# Side chains at an antibody interface with a t-SNARE coiled-coil homology domain-containing protein

The target was a t-SNARE coiled-coil homology domain-containing protein from Burkholderiaceae, or possibly one domain of it: MGTAIADQDEQIDKIAHDTGAPADLVRVQYQETMRALSADASVHDYLSLFVTRRVLAAFRPRRAPQR

The starting antibody Fv, with its heavy and light chains each numbered sequentially, was: VH: EVQLVESGGGLVQPGGSLRLSCAASGFTFSSSVMNWVRQAPGKGLEWVGEIEGSKYGYTTHYAESVKGRFTISRDDSKNSLYLQMNSLKTEDTAVYYCARWLLPKPSRRRRGENKSPWGQGTTVTVSS VL: DIVMTQTPLSLSVTPGQPASISCKSSQGLILLDGKIMLNWVLQKPGQSPQRLIYEASNRDSGVPDRFSGSGSGTDFTLKISRVEAEDVGVYYCMQDYDRPTFGQGTKLEIK

Computed backbone of the complex, before any changes:
């Protein structure tokens, strides 16, 4: 049984896979977003969710022009 | 006690615009993530978009089907959520609900909040 | 977007009997902090939807304990241990990990 929460690298790899973005760029954005949001203790209830969603949105593939 | 009430639905032609409102009461609106969800006639539920609370800078996210056409905003001083719908298409025909389902963890200060409220819906019909 | 697939799409159940609804997601829904962002929502006839289960297994306030949610990875189940007449409606699973998406719905009826 895992007593630890899924580590940050697993979440970063999942986001990178889901978005097609390079894992190194996702890691930088994830860590910066985590740092920025964790400074406000009143929002910690869903901190991991909001960090994940912002990073997903930042690296989501844009709609390509119709080809 | 906890209530969400949508308004502003109606009949509009394709390419038109409508603005929906949602009045909230009975919970701490300013800290809540608010969502719009729609249901086409005889169909299932489809998420439209969300707006995060003031502590997260009011960041918005949208379903791909509405991105660029719909805009979510809020006015925390009026406990109100809005959906501006532009460039409407017939496939936007639906009942539109406002909803909150990311509830804060229980605390001694928030013991009264106990349900994930959805409004009663407002109907938008996009037809020639 | 994350695809949510429900089975069955329709159930007809004798009162007092159990019911089970399956939901499969196209990817895992677990966050770094261990939360599983899977919800169950009920829409009773003529009513707005209401959440029953959040984070895969937690009952919302006021939800009877005959409702239980379980699952991990990509496979999730809602069980009703003894179906009652008031349980009639359409049940949706919904992921809230990314841009929320719903399953197709499972209509539960009493026979």

All structures and outcomes described here were predicted rather than measured, and real binding may differ.

## Backbone contacts with target Arg53 and Asp45

The first design made the light-chain change D96S in CDR-L3, where Asp96 formed a backbone hydrogen bond to target Arg53. It was predicted to improve binding and became the baseline, the best design so far and the parent of those that followed. Ser96 kept the same bond, so the contacts did not explain the gain. A small, neutral side chain may simply have suited the loop better.

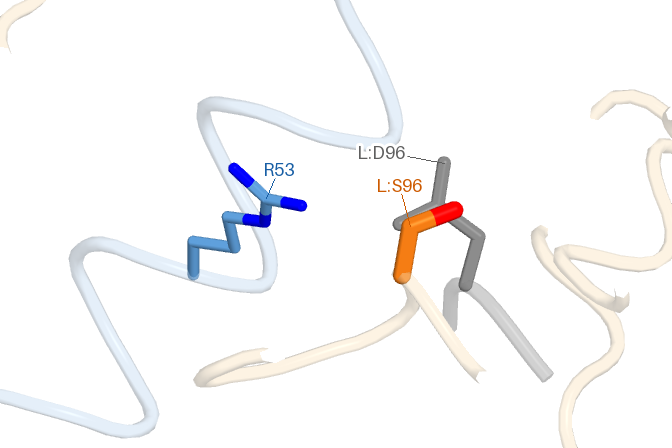
Light D96S beside target Arg53, with the old side chain in gray, the new one in orange and the target residue in blue. In every panel, a dashed line is a polar contact in that particular model; the text counts only contacts that most of the models share.

Heavy K105N replaced a CDR-H3 lysine that lay against target Asp45 and made a backbone hydrogen bond to it. Predicted affinity was essentially unchanged, and the baseline stayed. Asn105 preserved those contacts and added a side-chain hydrogen bond to Asp45, which perhaps only made up for removing a positive charge near an acidic residue.

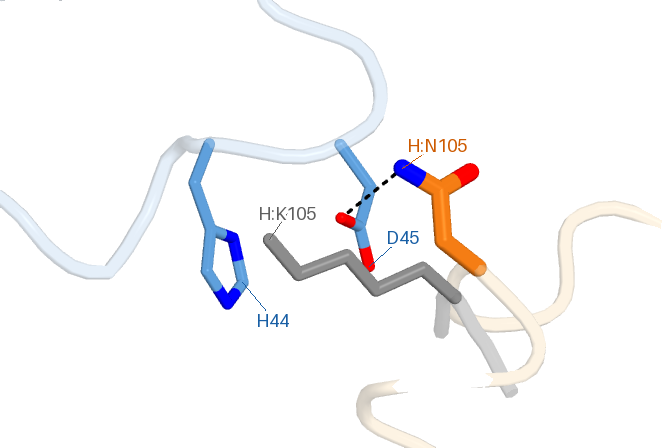
Heavy K105N with target His44 and Asp45.

## Around target Phe50 and Arg60

The next design paired heavy Y56L with light M37D. Heavy Tyr56 touched target Leu37 and Phe50 and made a backbone hydrogen bond to Arg54, while light Met37 rested on target Leu49. The pair ranked far worse and was dropped. The complex could not be modelled with confidence. Placing a charge against a leucine was a plausible cause, although neither change was tested alone.

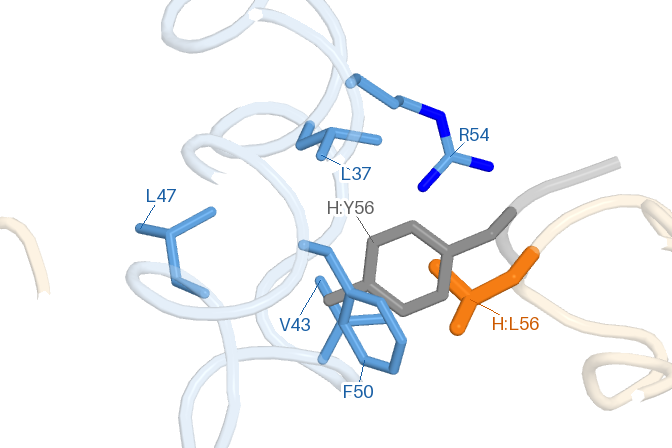
Heavy Y56L with target Leu37, Val43, Leu47, Phe50 and Arg54.

Heavy Y56L was then combined with light D98L, at an aspartate that contacted target Leu56 and formed a salt bridge with Arg60. Predicted affinity decreased. Heavy Leu56 retained the tyrosine's contacts and also reached target Val43, whereas light Leu98 made only a backbone hydrogen bond to target Arg53. Elsewhere, the light chain gained hydrogen bonds to target Asp45 and Tyr46 but lost those to Lys14 and Asp18. The missing salt bridge may have contributed.

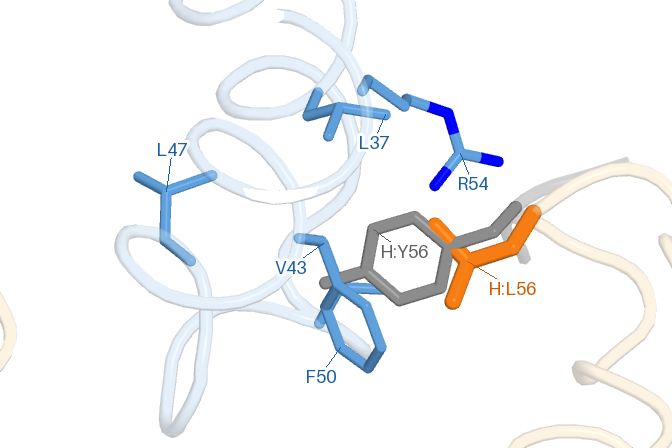
Heavy Y56L, in the design that also carried light D98L, among target Leu37, Val43, Phe50 and Arg54.

Light D98L was next made alone, isolating the replacement of the aspartate facing target Leu56 and Arg60. This design was predicted to bind more weakly than the baseline. No reliable binding geometry emerged, but the change was evidently unfavorable by itself, probably because leucine cannot pair with arginine's positive charge.

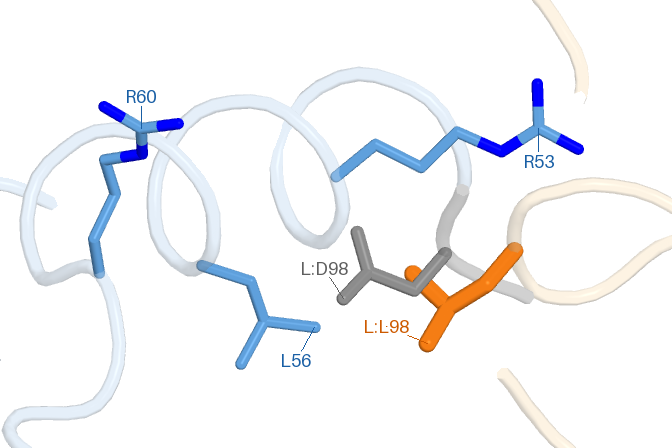
Light D98L with target Arg53, Leu56 and Arg60.

## The light-chain loops against the target helices

In CDR-L1, light I30L altered a residue that only grazed target Gln11. The modelled interface improved, and the change joined light D96S in the baseline. Leu30 was just as peripheral, so direct contacts offered no explanation. Moving the side-chain branch away from the backbone may have helped the loop settle.

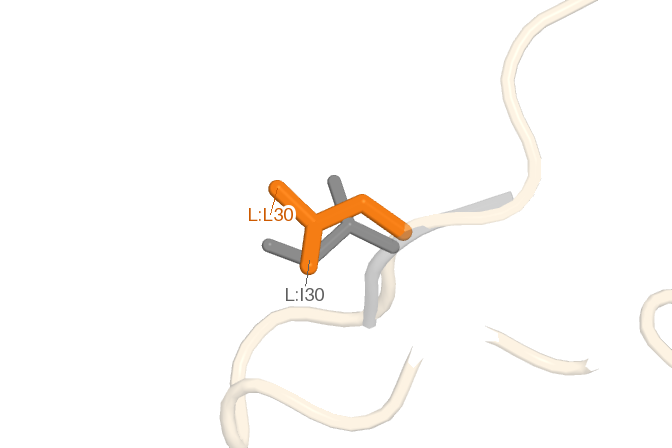
Light I30L, with no target residue near enough to be drawn.

On this updated baseline, light D98L again replaced the aspartate that met target Leu56 and Arg60. Predicted affinity decreased sharply, and Asp98 was retained. As before, the antibody's placement was uncertain, consistent with the salt bridge helping to hold CDR-L3 in position.

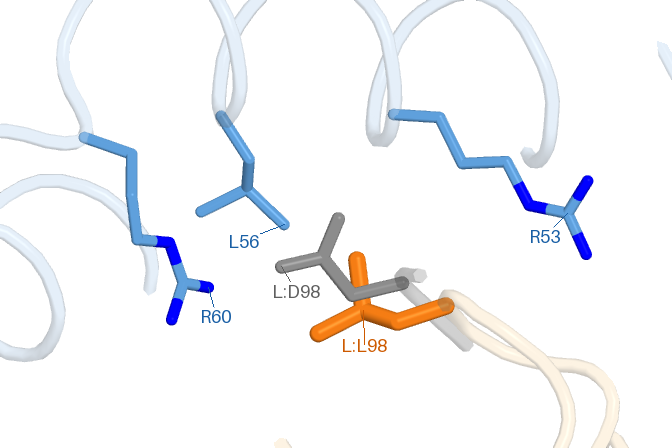
Light D98L, in the light Leu30 background, with target Arg53, Leu56 and Arg60.

Light Y97T changed the neighboring tyrosine, which hydrogen-bonded to target Gln11 and lay across Lys14, Thr52 and Leu56. The design ranked far worse. Thr97 merely brushed target Leu49 and Arg53, and CDR-L1 lost backbone hydrogen bonds to target Gln11 and Lys14 as well as packing against Thr52. The long aromatic side chain apparently bridged separate helical stretches of the target, a span that threonine could not cover.

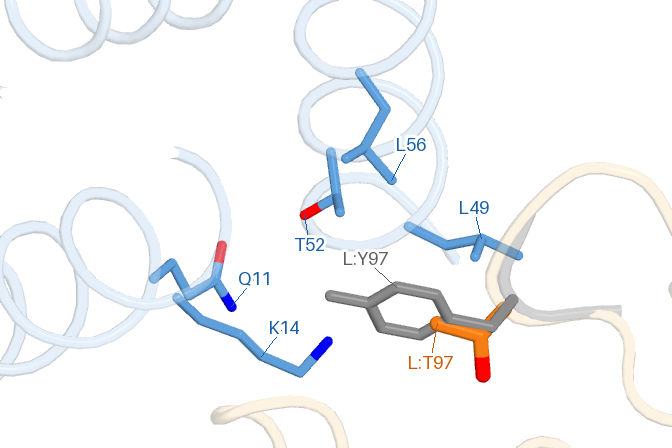
Light Y97T with target Gln11, Lys14, Leu49, Thr52 and Leu56.

Another design combined light L32S with light D98L. Leu32 sat against target Asp7 and Gln8 and made backbone hydrogen bonds to Gln11 and Ser48, while Asp98 paired with target Arg60. Together the changes were predicted to impair binding severely. Ser32 hydrogen-bonded to target Tyr30 and Ser48, but the Arg60 salt bridge vanished and light Tyr97 slipped off target Lys14 and Leu56. Since D98L alone had also been very costly on this baseline, the serine's own effect remained unclear.

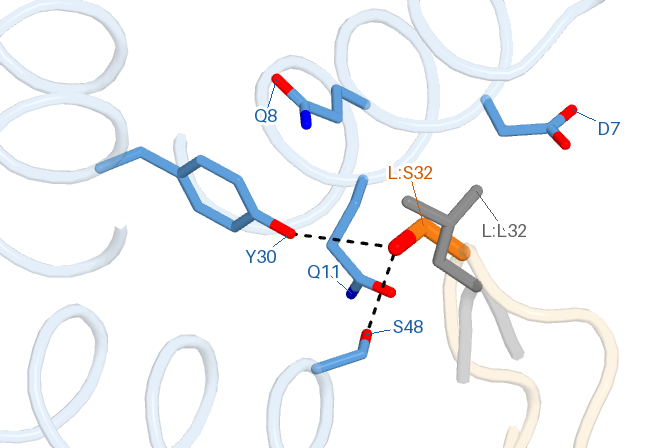
Light L32S with target Asp7, Gln8, Gln11, Tyr30 and Ser48.

## The hydrophobic patch and the nearby arginines

Heavy L102V shortened a CDR-H3 leucine nestled among target Tyr46, Leu49 and Phe50. The modelled interface deteriorated greatly. Val102 reached only Tyr46, and heavy Leu103 lost its backbone hydrogen bond to that residue. New contacts from light Met37 and Glu55 to target Tyr46 did not compensate. Valine, though hydrophobic, was probably too short to cover the patch.

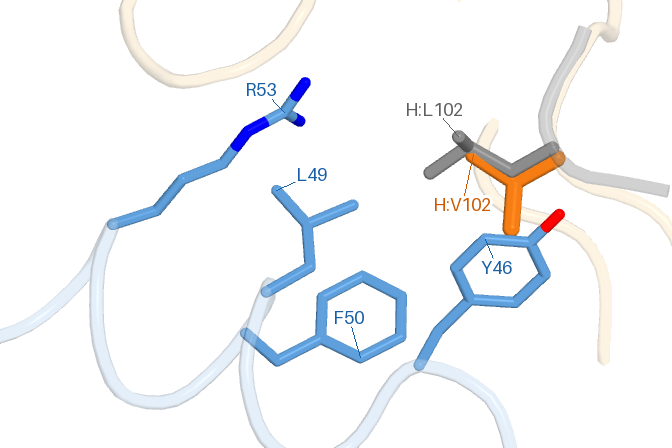
Heavy L102V with target Tyr46, Leu49, Phe50 and Arg53.

Heavy L102I varied the same leucine, this time alongside heavy E52L. Glu52 touched target Phe50 and formed a salt bridge with Arg54. The design ranked worse than the baseline. Leu52 stayed against Phe50 without the salt bridge, and Ile102 contacted target Tyr46 and Phe50 but missed Leu49. Either loss could have mattered. Even at equal size, isoleucine and leucine need not fill the same space.

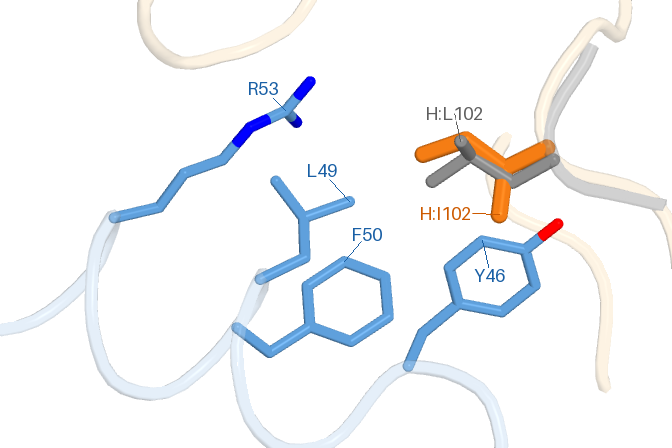
Heavy L102I with target Tyr46, Leu49, Phe50 and Arg53.

Light S96D and D98K came together, restoring the original residue beside target Arg53 and reversing the charge that faced target Arg60. This variant was predicted to bind much more weakly, and its modelled position was too uncertain for contacts to be read. Repulsion between light Lys98 and Arg60 was a likely factor, but the design also undid an earlier favorable change.

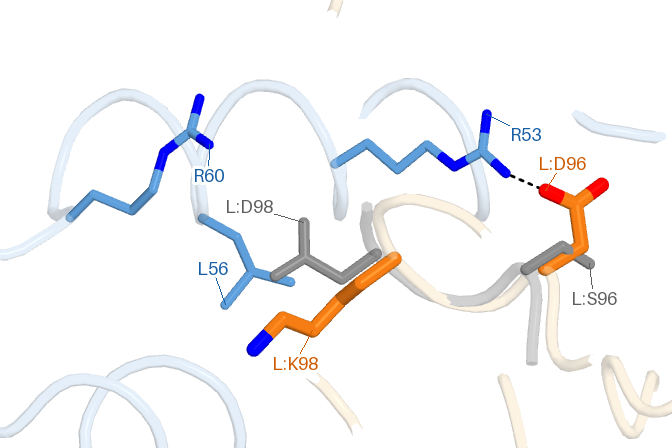
Light S96D and D98K with target Arg53, Leu56 and Arg60.

Heavy P104Y put an aromatic side chain in place of a CDR-H3 proline that had only marginal contact with target Asp45. Predicted affinity decreased. Tyr104 found no consistent partner, and heavy Leu102 left target Tyr46, Leu49 and Phe50, with heavy Leu103 taking over Tyr46 and Leu49. Proline restricts the backbone, so its role may have been to shape the loop that presented Leu102.

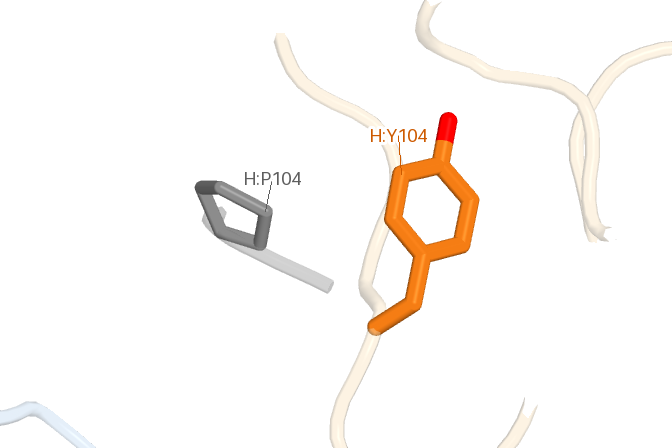
Heavy P104Y, with the old binder laid onto the new pose and no target residue near enough to be drawn.

## The interface from target Gln11 to Arg60

Heavy L103P was paired with light Y97H. Leu103 made a backbone hydrogen bond to target Tyr46, and Tyr97 linked target Gln11 and Lys14 with Thr52 and Leu56. The modelled interface deteriorated sharply. Pro103 lay against Tyr46 without the hydrogen bond, His97 made only glancing contacts, and light Leu32 lost its backbone bond to target Gln11. Proline's lack of an amide hydrogen and histidine's shorter reach could each have contributed.

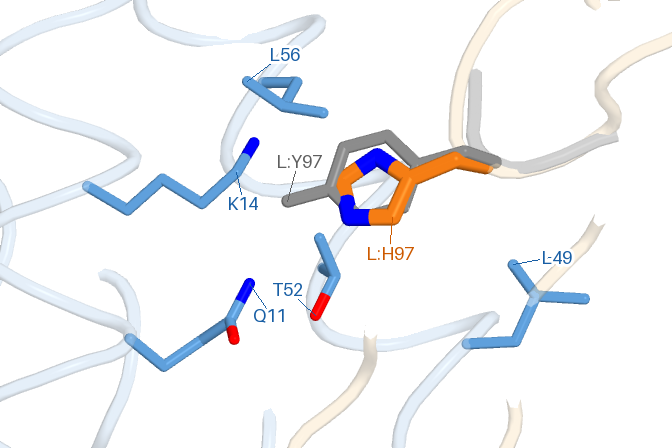
Light Y97H with target Gln11, Lys14, Leu49, Thr52 and Leu56.

Heavy L102F and light L32I replaced, respectively, the leucine on target Tyr46, Leu49 and Phe50 and the leucine beside target Asp7, Gln8, Gln11 and Ser48. The combination was predicted to impair binding. Phe102 covered the same patch and extended to target Arg53. Ile32 stayed with target Asp7 and Gln11 but lost Gln8 and the backbone bond to Ser48. The ring's bulk or isoleucine's branching may have strained the fit, and their effects could not be separated.

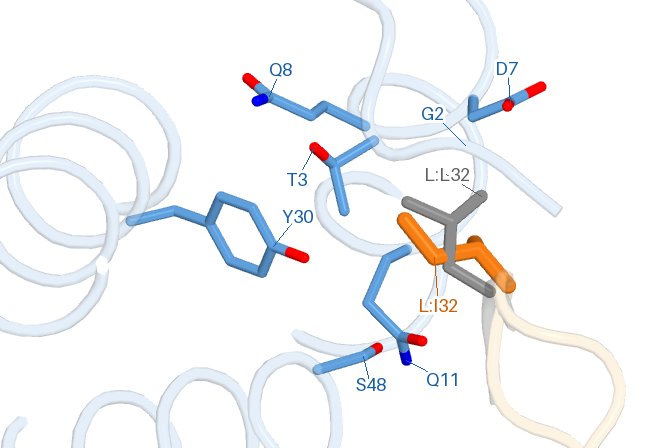
Light L32I with nearby target residues, including Asp7, Gln8, Gln11, Tyr30 and Ser48.

Heavy Y56D was made with light L32A. In the baseline, heavy Tyr56 touched target Leu37, Ala41 and Phe50 and made a backbone bond to Arg54, while light Leu32 met target Asp7, Gln8, Gln11 and Ser48. The design was predicted to bind more tightly, and both changes entered the baseline. Asp56 kept the Phe50 and Arg54 contacts, and Ala32 kept Asp7 and the backbone bond to Gln11. These reduced contacts did not explain the gain. A negative charge near target Arg54 or less crowding at CDR-L1 might have helped, but neither change could be credited alone.

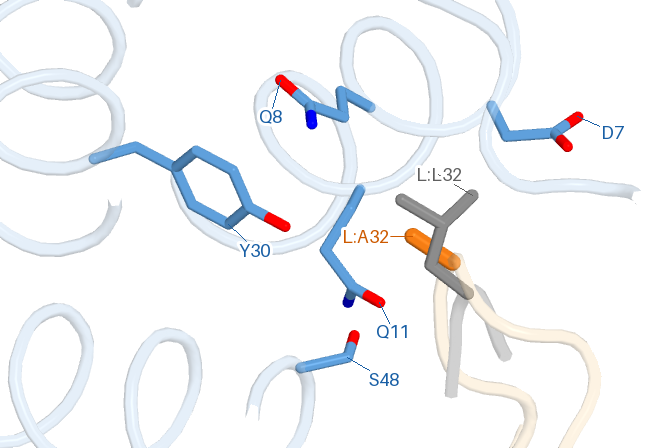
Light L32A with target Asp7, Gln8, Gln11, Tyr30 and Ser48.

Light S96I and R99D changed the serine bonded through the backbone to target Arg53 and an arginine lying against the like-charged target Arg60. The design ranked about level with the baseline and was not adopted. Ile96 kept the backbone bond, and Asp99 formed a salt bridge with Arg60. Meanwhile, heavy Thr59 lost its hydrogen bond to target Arg54, and light Gln27 switched from target Asp18 to Lys14. These shifts, or the isoleucine, may have offset any benefit from the charge pair.

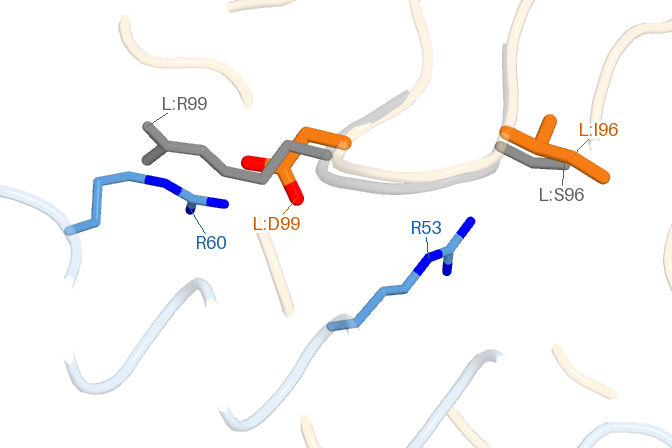
Light S96I and R99D with target Arg53 and Arg60.

Light L31Q introduced a polar amide where leucine had rested on target Leu49 and Thr52. Predicted affinity decreased greatly, and Leu31 stayed. Gln31 hydrogen-bonded to target Ser48, Thr52 and the backbone of Leu49. A polar group must shed water to enter an interface, and these bonds probably did not repay that cost.

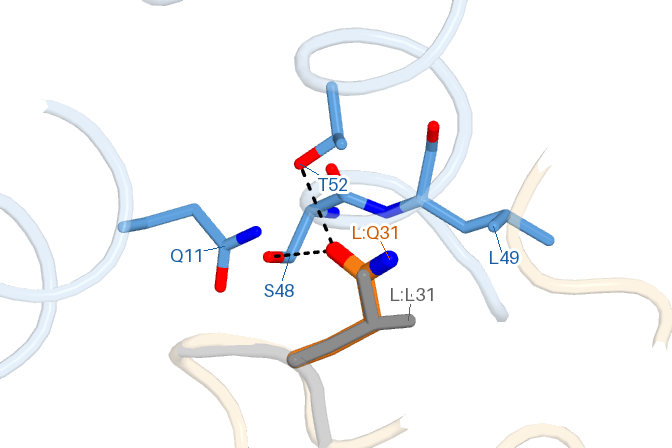
Light L31Q with target Gln11, Ser48, Leu49 and Thr52.

## The interface as a whole

The best design overall carried heavy Y56D with light I30L, L32A and D96S. It ranked far better than the start, and its interface was predicted with moderate confidence.

Its sequence was: VH: EVQLVESGGGLVQPGGSLRLSCAASGFTFSSSVMNWVRQAPGKGLEWVGEIEGSKDGYTTHYAESVKGRFTISRDDSKNSLYLQMNSLKTEDTAVYYCARWLLPKPSRRRRGENKSPWGQGTTVTVSS VL: DIVMTQTPLSLSVTPGQPASISCKSSQGLLLADGKIMLNWVLQKPGQSPQRLIYEASNRDSGVPDRFSGSGSGTDFTLKISRVEAEDVGVYYCMQSYDRPTFGQGTKLEIK

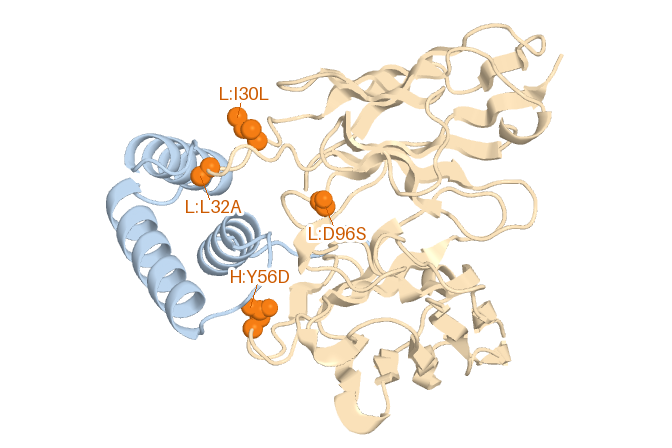
The final complex, with the target in pale blue, the binder in pale orange and side chains that differ from the start as orange spheres.

The predictions favored a well-fitted hydrophobic center. Leucine at heavy 102 covered target Tyr46, Leu49 and Phe50, probably supported by heavy Pro104. Leucine at light 31 met target Leu49 and Thr52, and tyrosine at light 97 reached from Thr52 across to target Gln11 and Lys14. Around this center, acidic residues faced the target's arginines: light Asp98 paired with Arg60, heavy Glu52 with Arg54 and heavy Glu50 with Arg53. The evidence was strongest for Asp98, while Glu50 was never varied.

The predictions also favored serine over aspartate at light 96, leucine over isoleucine at light 30 and, as a pair, aspartate at heavy 56 with alanine at light 32. They argued against shortening heavy Leu102 or light Tyr97, replacing light Leu31 with a polar amide, or removing the negative charge at light 98. Extra hydrogen bonds alone were a poor guide to predicted affinity, which appeared to depend more on preserving hydrophobic fit and the existing salt bridges.